Researcher: Which surface does the nanobody cover on this HTH-like domain-containing protein from Bacillota?

The target is MTEYQLAMILKDMYQKGEVCREQTTMIHLFGIKYSSSIRDYGLSIKKILEYAQLPESYKTEINKGMKLSKYVVAK

The starting nanobody is QVQLQESGGGLVQAGGSLRLSCAASGSDRTPYVMGWYRQAPGKQRELVAHSASDGDTNYADSVKGRFTISRDNAKNTVYLQMNSLKPEDTAVYYCNALDYSDYTLGENYWGQGTQVTVSS

Computed backbone of the complex, before any changes:
Amino acid sequence: MTEYQLAMILKDMYQKGEVCREQTTMIHLFGIKYSSSIRDYGLSIKKILEYAQLPESYKTEINKGMKLSKYVVAK
Amino acid sequence: QVQLQESGGGLVQAGGSLRLSCAASGSDRTPYVMGWYRQAPGKQRELVAHSASDGDTNYADSVKGRFTISRDNAKNTVYLQMNSLKPEDTAVYYCNALDYSDYTLGENYWGQGTQVTVSS
């Protein structure tokens, strides 16, 4: 997986979350689902957000999702 | 399994043009994102261009205005039109596809690469 590929997934999840006012929930879910891809490939969360055209401040929310991935699996 | 086949690489003079093609096979579904990366000797692989299935495109700053990505979804094929080529564009060009849909993790595929060499 590349930063651009994950960014396009994040963009999709974020946009779908906007329909239901769950944008932040979808960012957390992204961090849960893709934590291994980000860590194993040494990917930059900053670049992922930049390519997704999302604020850099969402790095904190992605990190929260990645920490949760130790304890939960997305359905 | 998606299989990617690049074509259209070669040797060209600076200022010239090439058109790369990448055909995706082995899936009945159009890949969510198709795109091009390149790797010059001794450098990391870098993004060149993306085309998403919804029509969204993105380009590296170094190629904006010179390269154009397009898709033929009926053939599951992506094209890269490269104009005003520079020696700096010399690299192996790799096709890339992401097979993703709602509620899936997505699967990432790479082609074998096609050499583009731009002489001064």

Modeller: Mainly the target's N-terminal helix, with Y4, Q5, M8, I9, K11 and D12, plus K33 and Y34 on another helix. Both chains are numbered sequentially, with no antibody scheme. All structures and binding outcomes here are computed, not measured.

Researcher: In binder CDR2, D56 forms a salt bridge with target K11, and N58 packs against and hydrogen-bonds to Y4. Is D56P+N58R positive, negative or null for affinity?

Modeller: Negative, the prediction says, and no reliable pose emerges. Proline removes a charge pair and restricts the backbone, while arginine may crowd Y4. Either could be responsible.

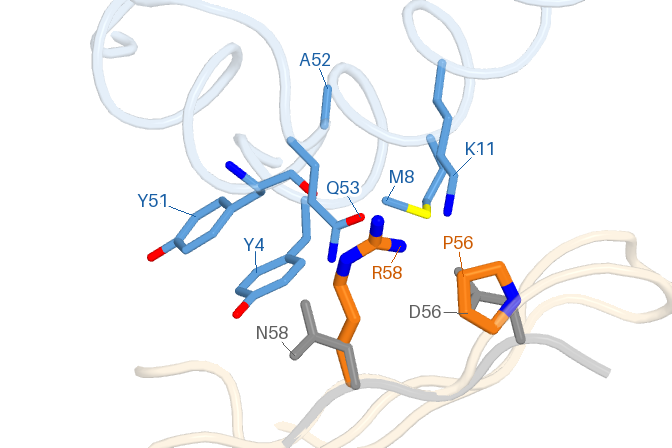
D56P+N58R on the earlier pose near Y4, K11 and Y51, with old side chains gray, new ones orange and target residues blue. Here and below, any dashes link polar atoms that lie close in one sampled model; the discussion ignores those that don't recur across predictions.

Researcher: Binder L98, in CDR3, rests on target M1, Q5 and I9. Is N58H+L98F, which again replaces that Y4 partner, expected to increase affinity?

Modeller: No real change is expected, so the starting design stays. F98 keeps the same partners, and H58 lies against target Y4 and Y51. Lost polar contacts, including N58's hydrogen bond, may offset the added packing.

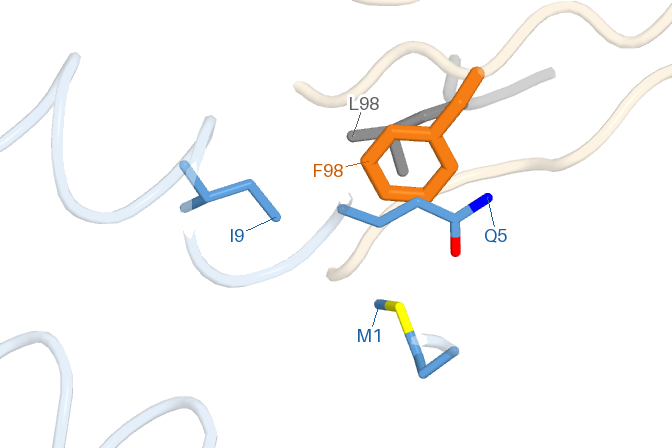
L98F beside target M1, Q5 and I9.

Researcher: Binder H50 and N58 touch target Y4, Y100 touches I9 and D12, and L105 touches K33 and Y34. Is H50Y+N58G+Y100N+L105M a downgrade?

Modeller: Yes, a predicted downgrade, with no dependable pose. Several packing sites change together, so no single substitution can be blamed.

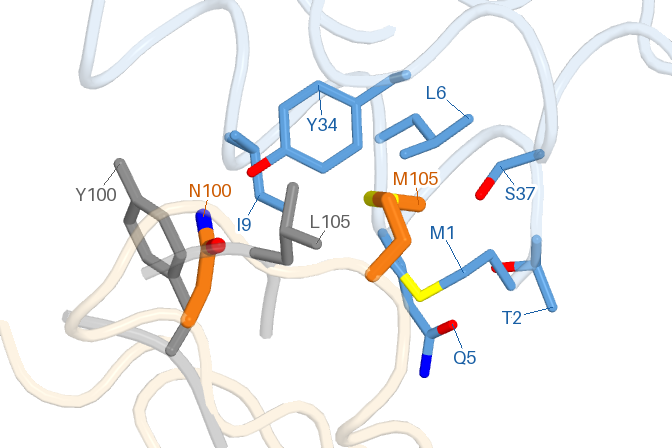
L105M and Y100N on the earlier pose, near target I9 and Y34.

Researcher: Binder Y32, in CDR1, covers target M8 and D12, and N108 hydrogen-bonds to Q5. Would you anticipate weaker binding from Y32L+N108Q?

Modeller: No, much stronger binding is predicted, and this becomes the current lead. L32 sits on target M8 and I9, while Q108 keeps the Q5 hydrogen bond and adds packing. Leucine plausibly suits that nonpolar patch, and glutamine reaches further, but their contributions can't be separated.

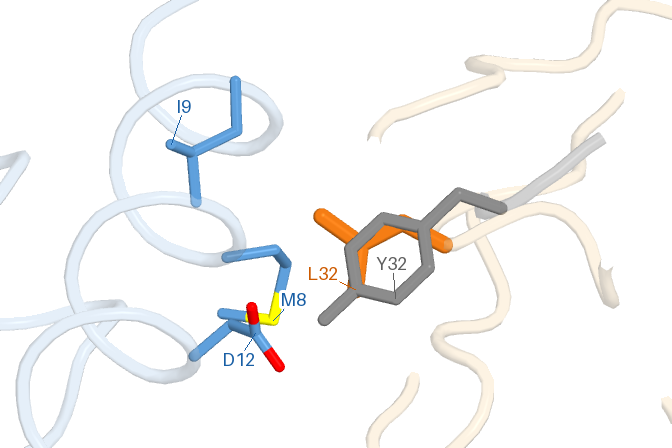
Y32L beside target M8, I9 and D12.

Researcher: In the current lead, binder Y100 leans on target I9. How do you rate Y100T?

Modeller: Most likely negative for affinity. T100 still touches I9, but probably covers less of it than the ring does.

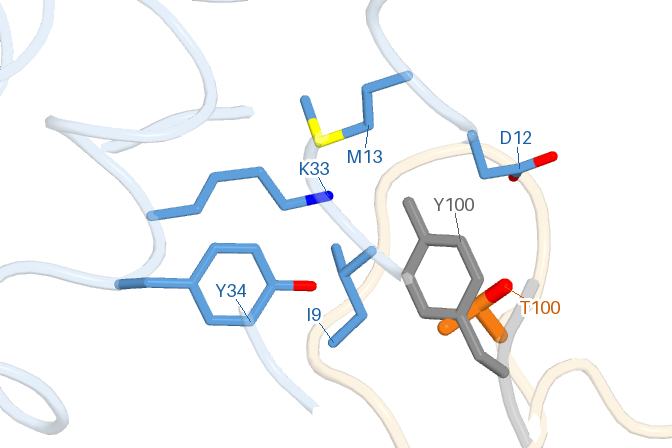
Y100T near target I9, D12 and M13.

Researcher: Binder D54, in CDR2, now makes the salt bridge to target K11. Should D54H raise affinity?

Modeller: No, a large decrease is expected. H54 packs against target M8 instead, and binder D56 loses a hydrogen bond to Y4. A mostly neutral histidine seems a poor replacement for the carboxylate facing lysine.

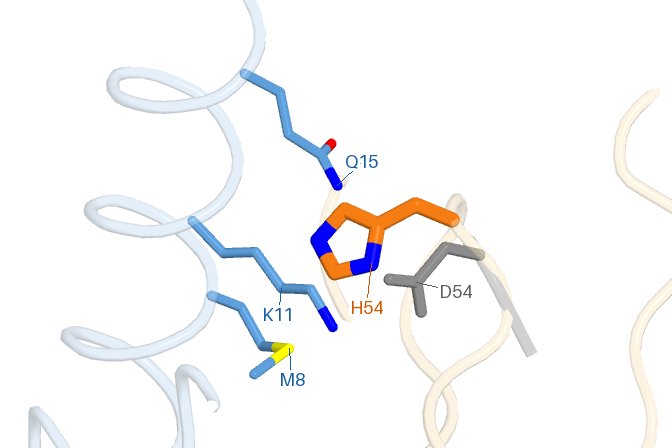
D54H near target M8, K11 and Q15.

Researcher: Binder T104 only grazes target K33 and Y34, while Q108 bonds to Q5. Would T104D+Q108R be a step down?

Modeller: Yes, a steep one in the prediction, with no settled pose. Arginine may fit poorly against Q5, though the new aspartate could also be at fault.

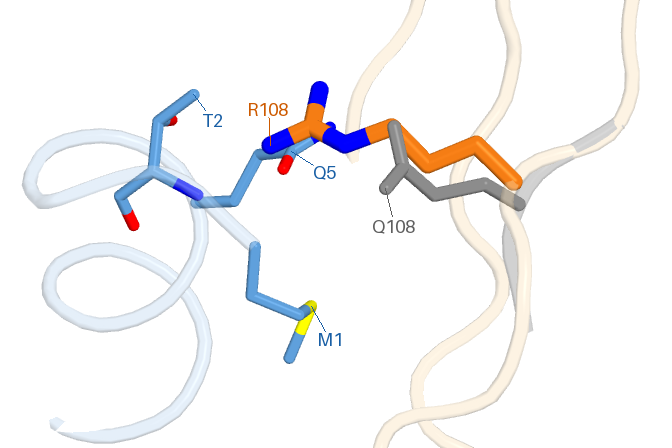
Q108R on the earlier pose, near target M1, T2 and Q5.

Researcher: Back to binder Y100, on target I9. Would Y100I bind less well than the current lead?

Modeller: Yes, weaker binding is anticipated. I100 retains the I9 contact, so being nonpolar is apparently not enough. Both threonine and isoleucine lack tyrosine's flat ring and long reach.

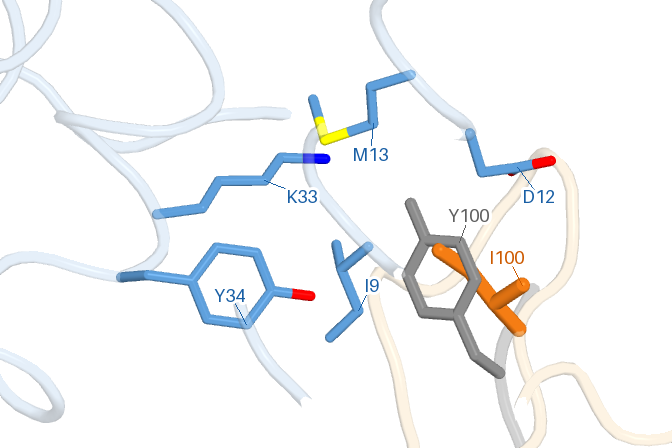
Y100I near target I9, D12 and M13.

Researcher: Binder V33, in CDR1, nestles against target Y4 and M8. Positive, negative or null for V33E?

Modeller: Strongly negative, by the prediction. The nanobody adopts a different pose, with E33 paired to target R39. Burying a charge against Y4 and M8 is probably too costly.

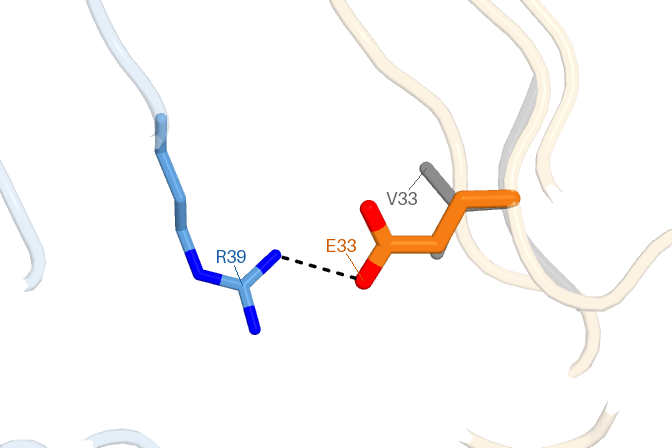
V33E with target R39, the old binder laid onto the new pose.

Researcher: Binder L98 currently contacts target Q5 and I9. Is an increase in affinity expected from L98I?

Modeller: No, a large decrease is expected. I98 touches target M1 and Q5 but loses I9. Branching nearer the backbone may leave it unable to reach that side of the site.

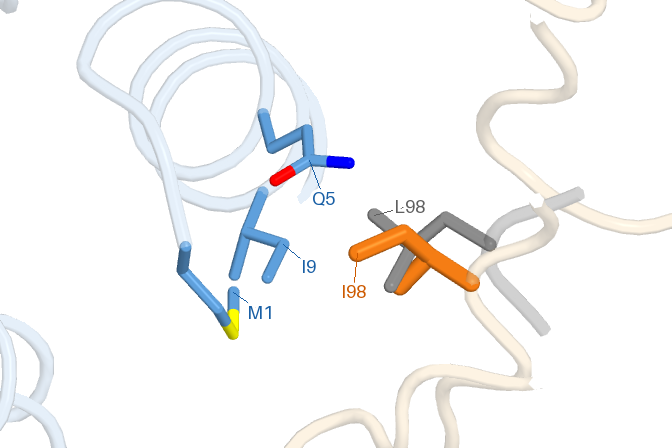
L98I beside target M1, Q5 and I9.

Researcher: Take the same leucine, on target Q5 and I9. Is L98F by itself a downgrade?

Modeller: No, a predicted upgrade, and it becomes the current lead. F98 spans target M1, Q5 and I9, and binder Y100 gains packing and a hydrogen bond with D12. The ring likely fills the site better. Its earlier neutral showing came alongside N58H and before Y32L+N108Q, so context may matter.

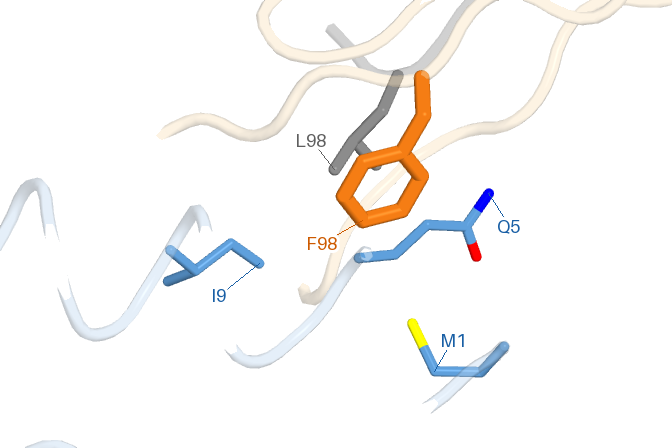
L98F with target M1, Q5 and I9.

Researcher: With binder F98 across target M1, Q5 and I9, would you anticipate weaker binding from F98R?

Modeller: Yes, far weaker binding is predicted, and no convincing pose remains. This largely nonpolar site presumably cannot compensate for a buried positive charge.

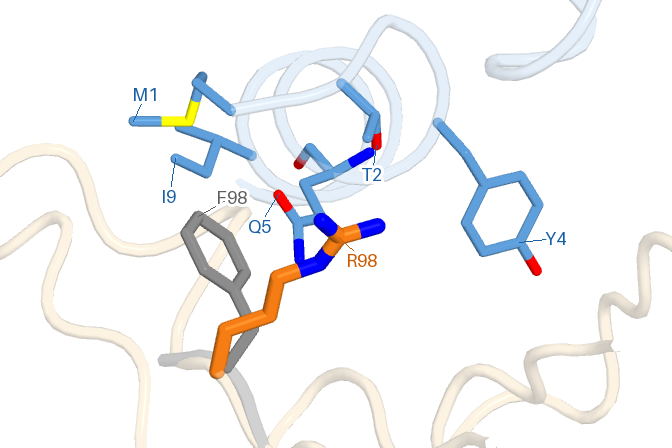
F98R on the earlier pose, near target M1, Q5 and I9.

Researcher: Binder L32 touches target M8 and I9, D56 bonds to Y4, F98 covers M1, Q5 and I9, and L105 meets K33 and Y34. What is your rating of L32I+D56T+F98L+L105I?

Modeller: Very negative for predicted affinity. T56, L98 and I105 keep their partners, but I32 loses target I9, and binder Y100 lets go of D12. Undoing L98F probably contributes, though none of the substitutions is isolated here.

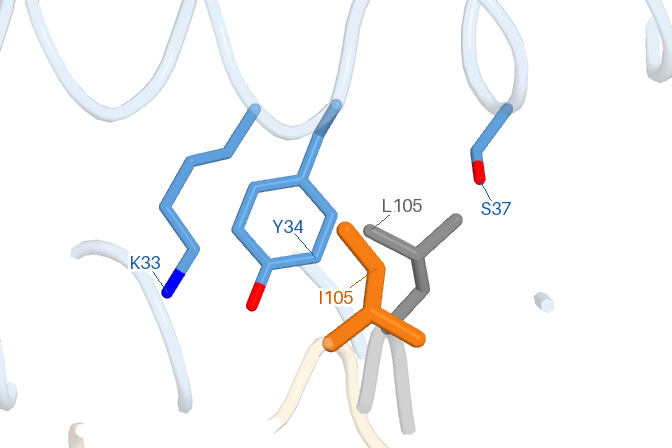
L105I beside target K33, Y34 and S37.

Researcher: Binder L32 lies on target M8 and I9, and D54 pairs with K11. Is L32F+D54Y expected to improve affinity?

Modeller: No, a sharp drop is expected. Both new rings contact target D12, and binder D56 takes over the K11 salt bridge. The contacts don't explain the drop, although crowding or the loss of D54 might.

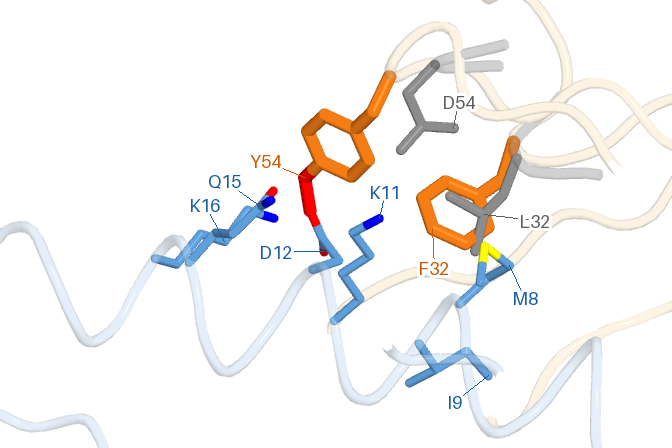
L32F+D54Y near target M8, I9, K11 and D12.

Researcher: Besides binder D54's pairing with target K11, D102 has a backbone hydrogen bond to K33. Should D54N+D102Y count as a downgrade?

Modeller: Yes, according to the prediction. N54 only brushes target M8 and K11, while Y102 reaches K75. Asparagine keeps aspartate's shape without its charge, which suggests the charge matters, but D102Y clouds the comparison.

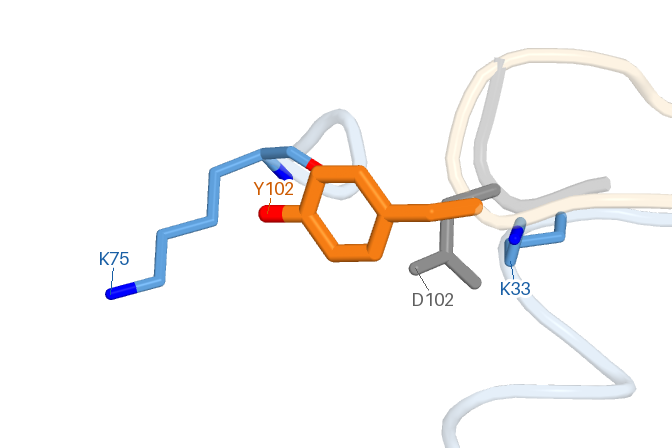
D102Y near target K33 and K75.

Researcher: Binder L32 and V33 together cover target Y4, M8 and I9. Would L32F+V33W bind less well?

Modeller: Yes, much weaker binding is anticipated, with no trustworthy pose. Two large rings may not fit against the helix.

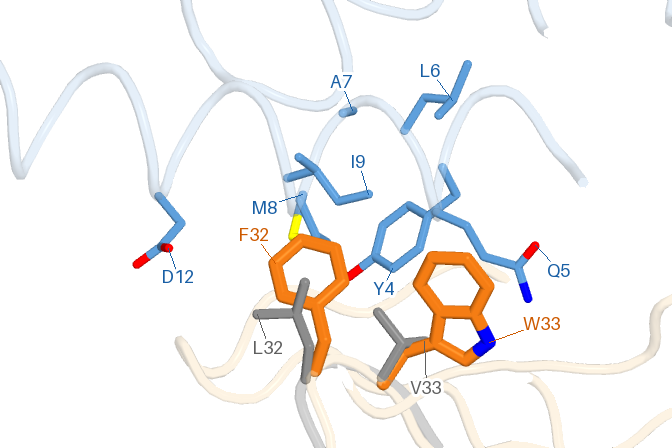
L32F+V33W on the earlier pose, near target Y4, M8 and I9.

Researcher: Binder D28 and G106 have no lasting target contact, N58 rests on Y4, and S101 has a backbone hydrogen bond to K33. How do you rate D28S+N58H+S101N+G106I?

Modeller: Most likely positive, making it the current lead. H58 packs against target Y4 and Y51 and hydrogen-bonds to Y51, while I106 covers M1 and Y34. S28 and N101 make no consistent contact. The broader packing is a plausible cause, but the credit belongs to the set.

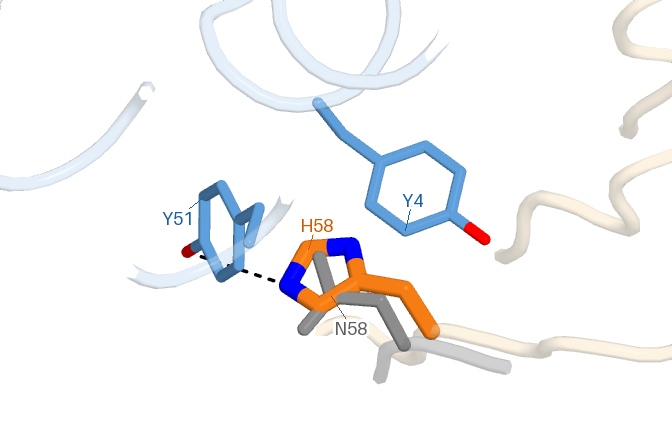
N58H beside target Y4 and Y51.

Researcher: Binder Y100 now covers target I9, D12 and M13 and hydrogen-bonds to D12. Is Y100T expected to increase affinity here?

Modeller: No, a large decrease is expected. T100 keeps only I9, the pose shifts, and binder L32 comes away from M8, I9 and D12. Tyrosine has more partners in this design, which may explain why the predicted loss is greater than before.

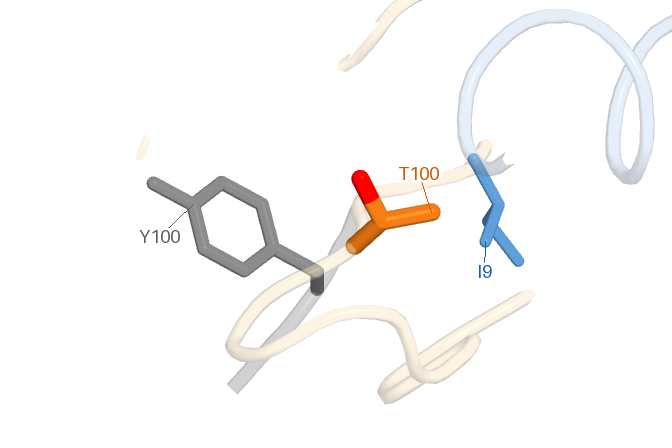
Y100T with target I9, the old binder laid onto the new pose.

Researcher: Which design is best overall?

Modeller: The one combining Y32L+N108Q, L98F and D28S+N58H+S101N+G106I. It is predicted to bind far better than the start, with a confidently modelled interface.

Its sequence is QVQLQESGGGLVQAGGSLRLSCAASGSSRTPLVMGWYRQAPGKQRELVAHSASDGDTHYADSVKGRFTISRDNAKNTVYLQMNSLKPEDTAVYYCNAFDYNDYTLIEQYWGQGTQVTVSS

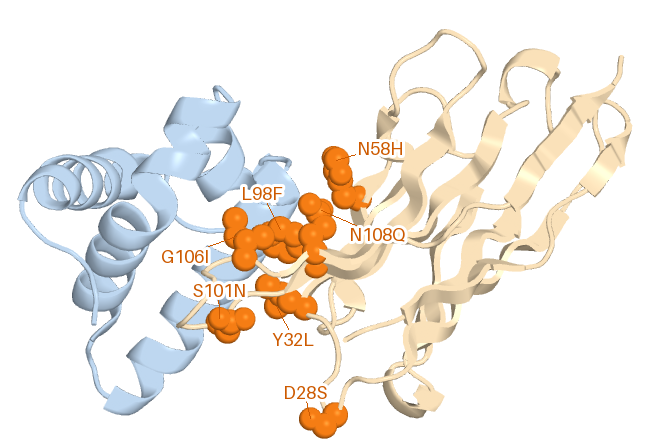
The final complex, with the target pale blue, the binder pale orange and side chains that differ from the start as orange spheres.

Researcher: What does this target want from a binder?

Modeller: The predictions favor close nonpolar packing along its first helix: binder L32 and V33 over target Y4, M8 and I9, phenylalanine at 98 across M1, Q5 and I9, and tyrosine at 100 reaching D12. Around that core they favor an acid at binder 54 for target K11, and hydrogen-bonding side chains such as N96 and Q108 for Q5. H58 against target Y4 and Y51, and L105 and I106 against Y34, extend the interface, though their individual worth is unresolved.

They disfavor a charge at binder 33 or 98, isoleucine at 98, smaller branched residues at 100, replacing D54, and paired bulky rings at 32 and 33.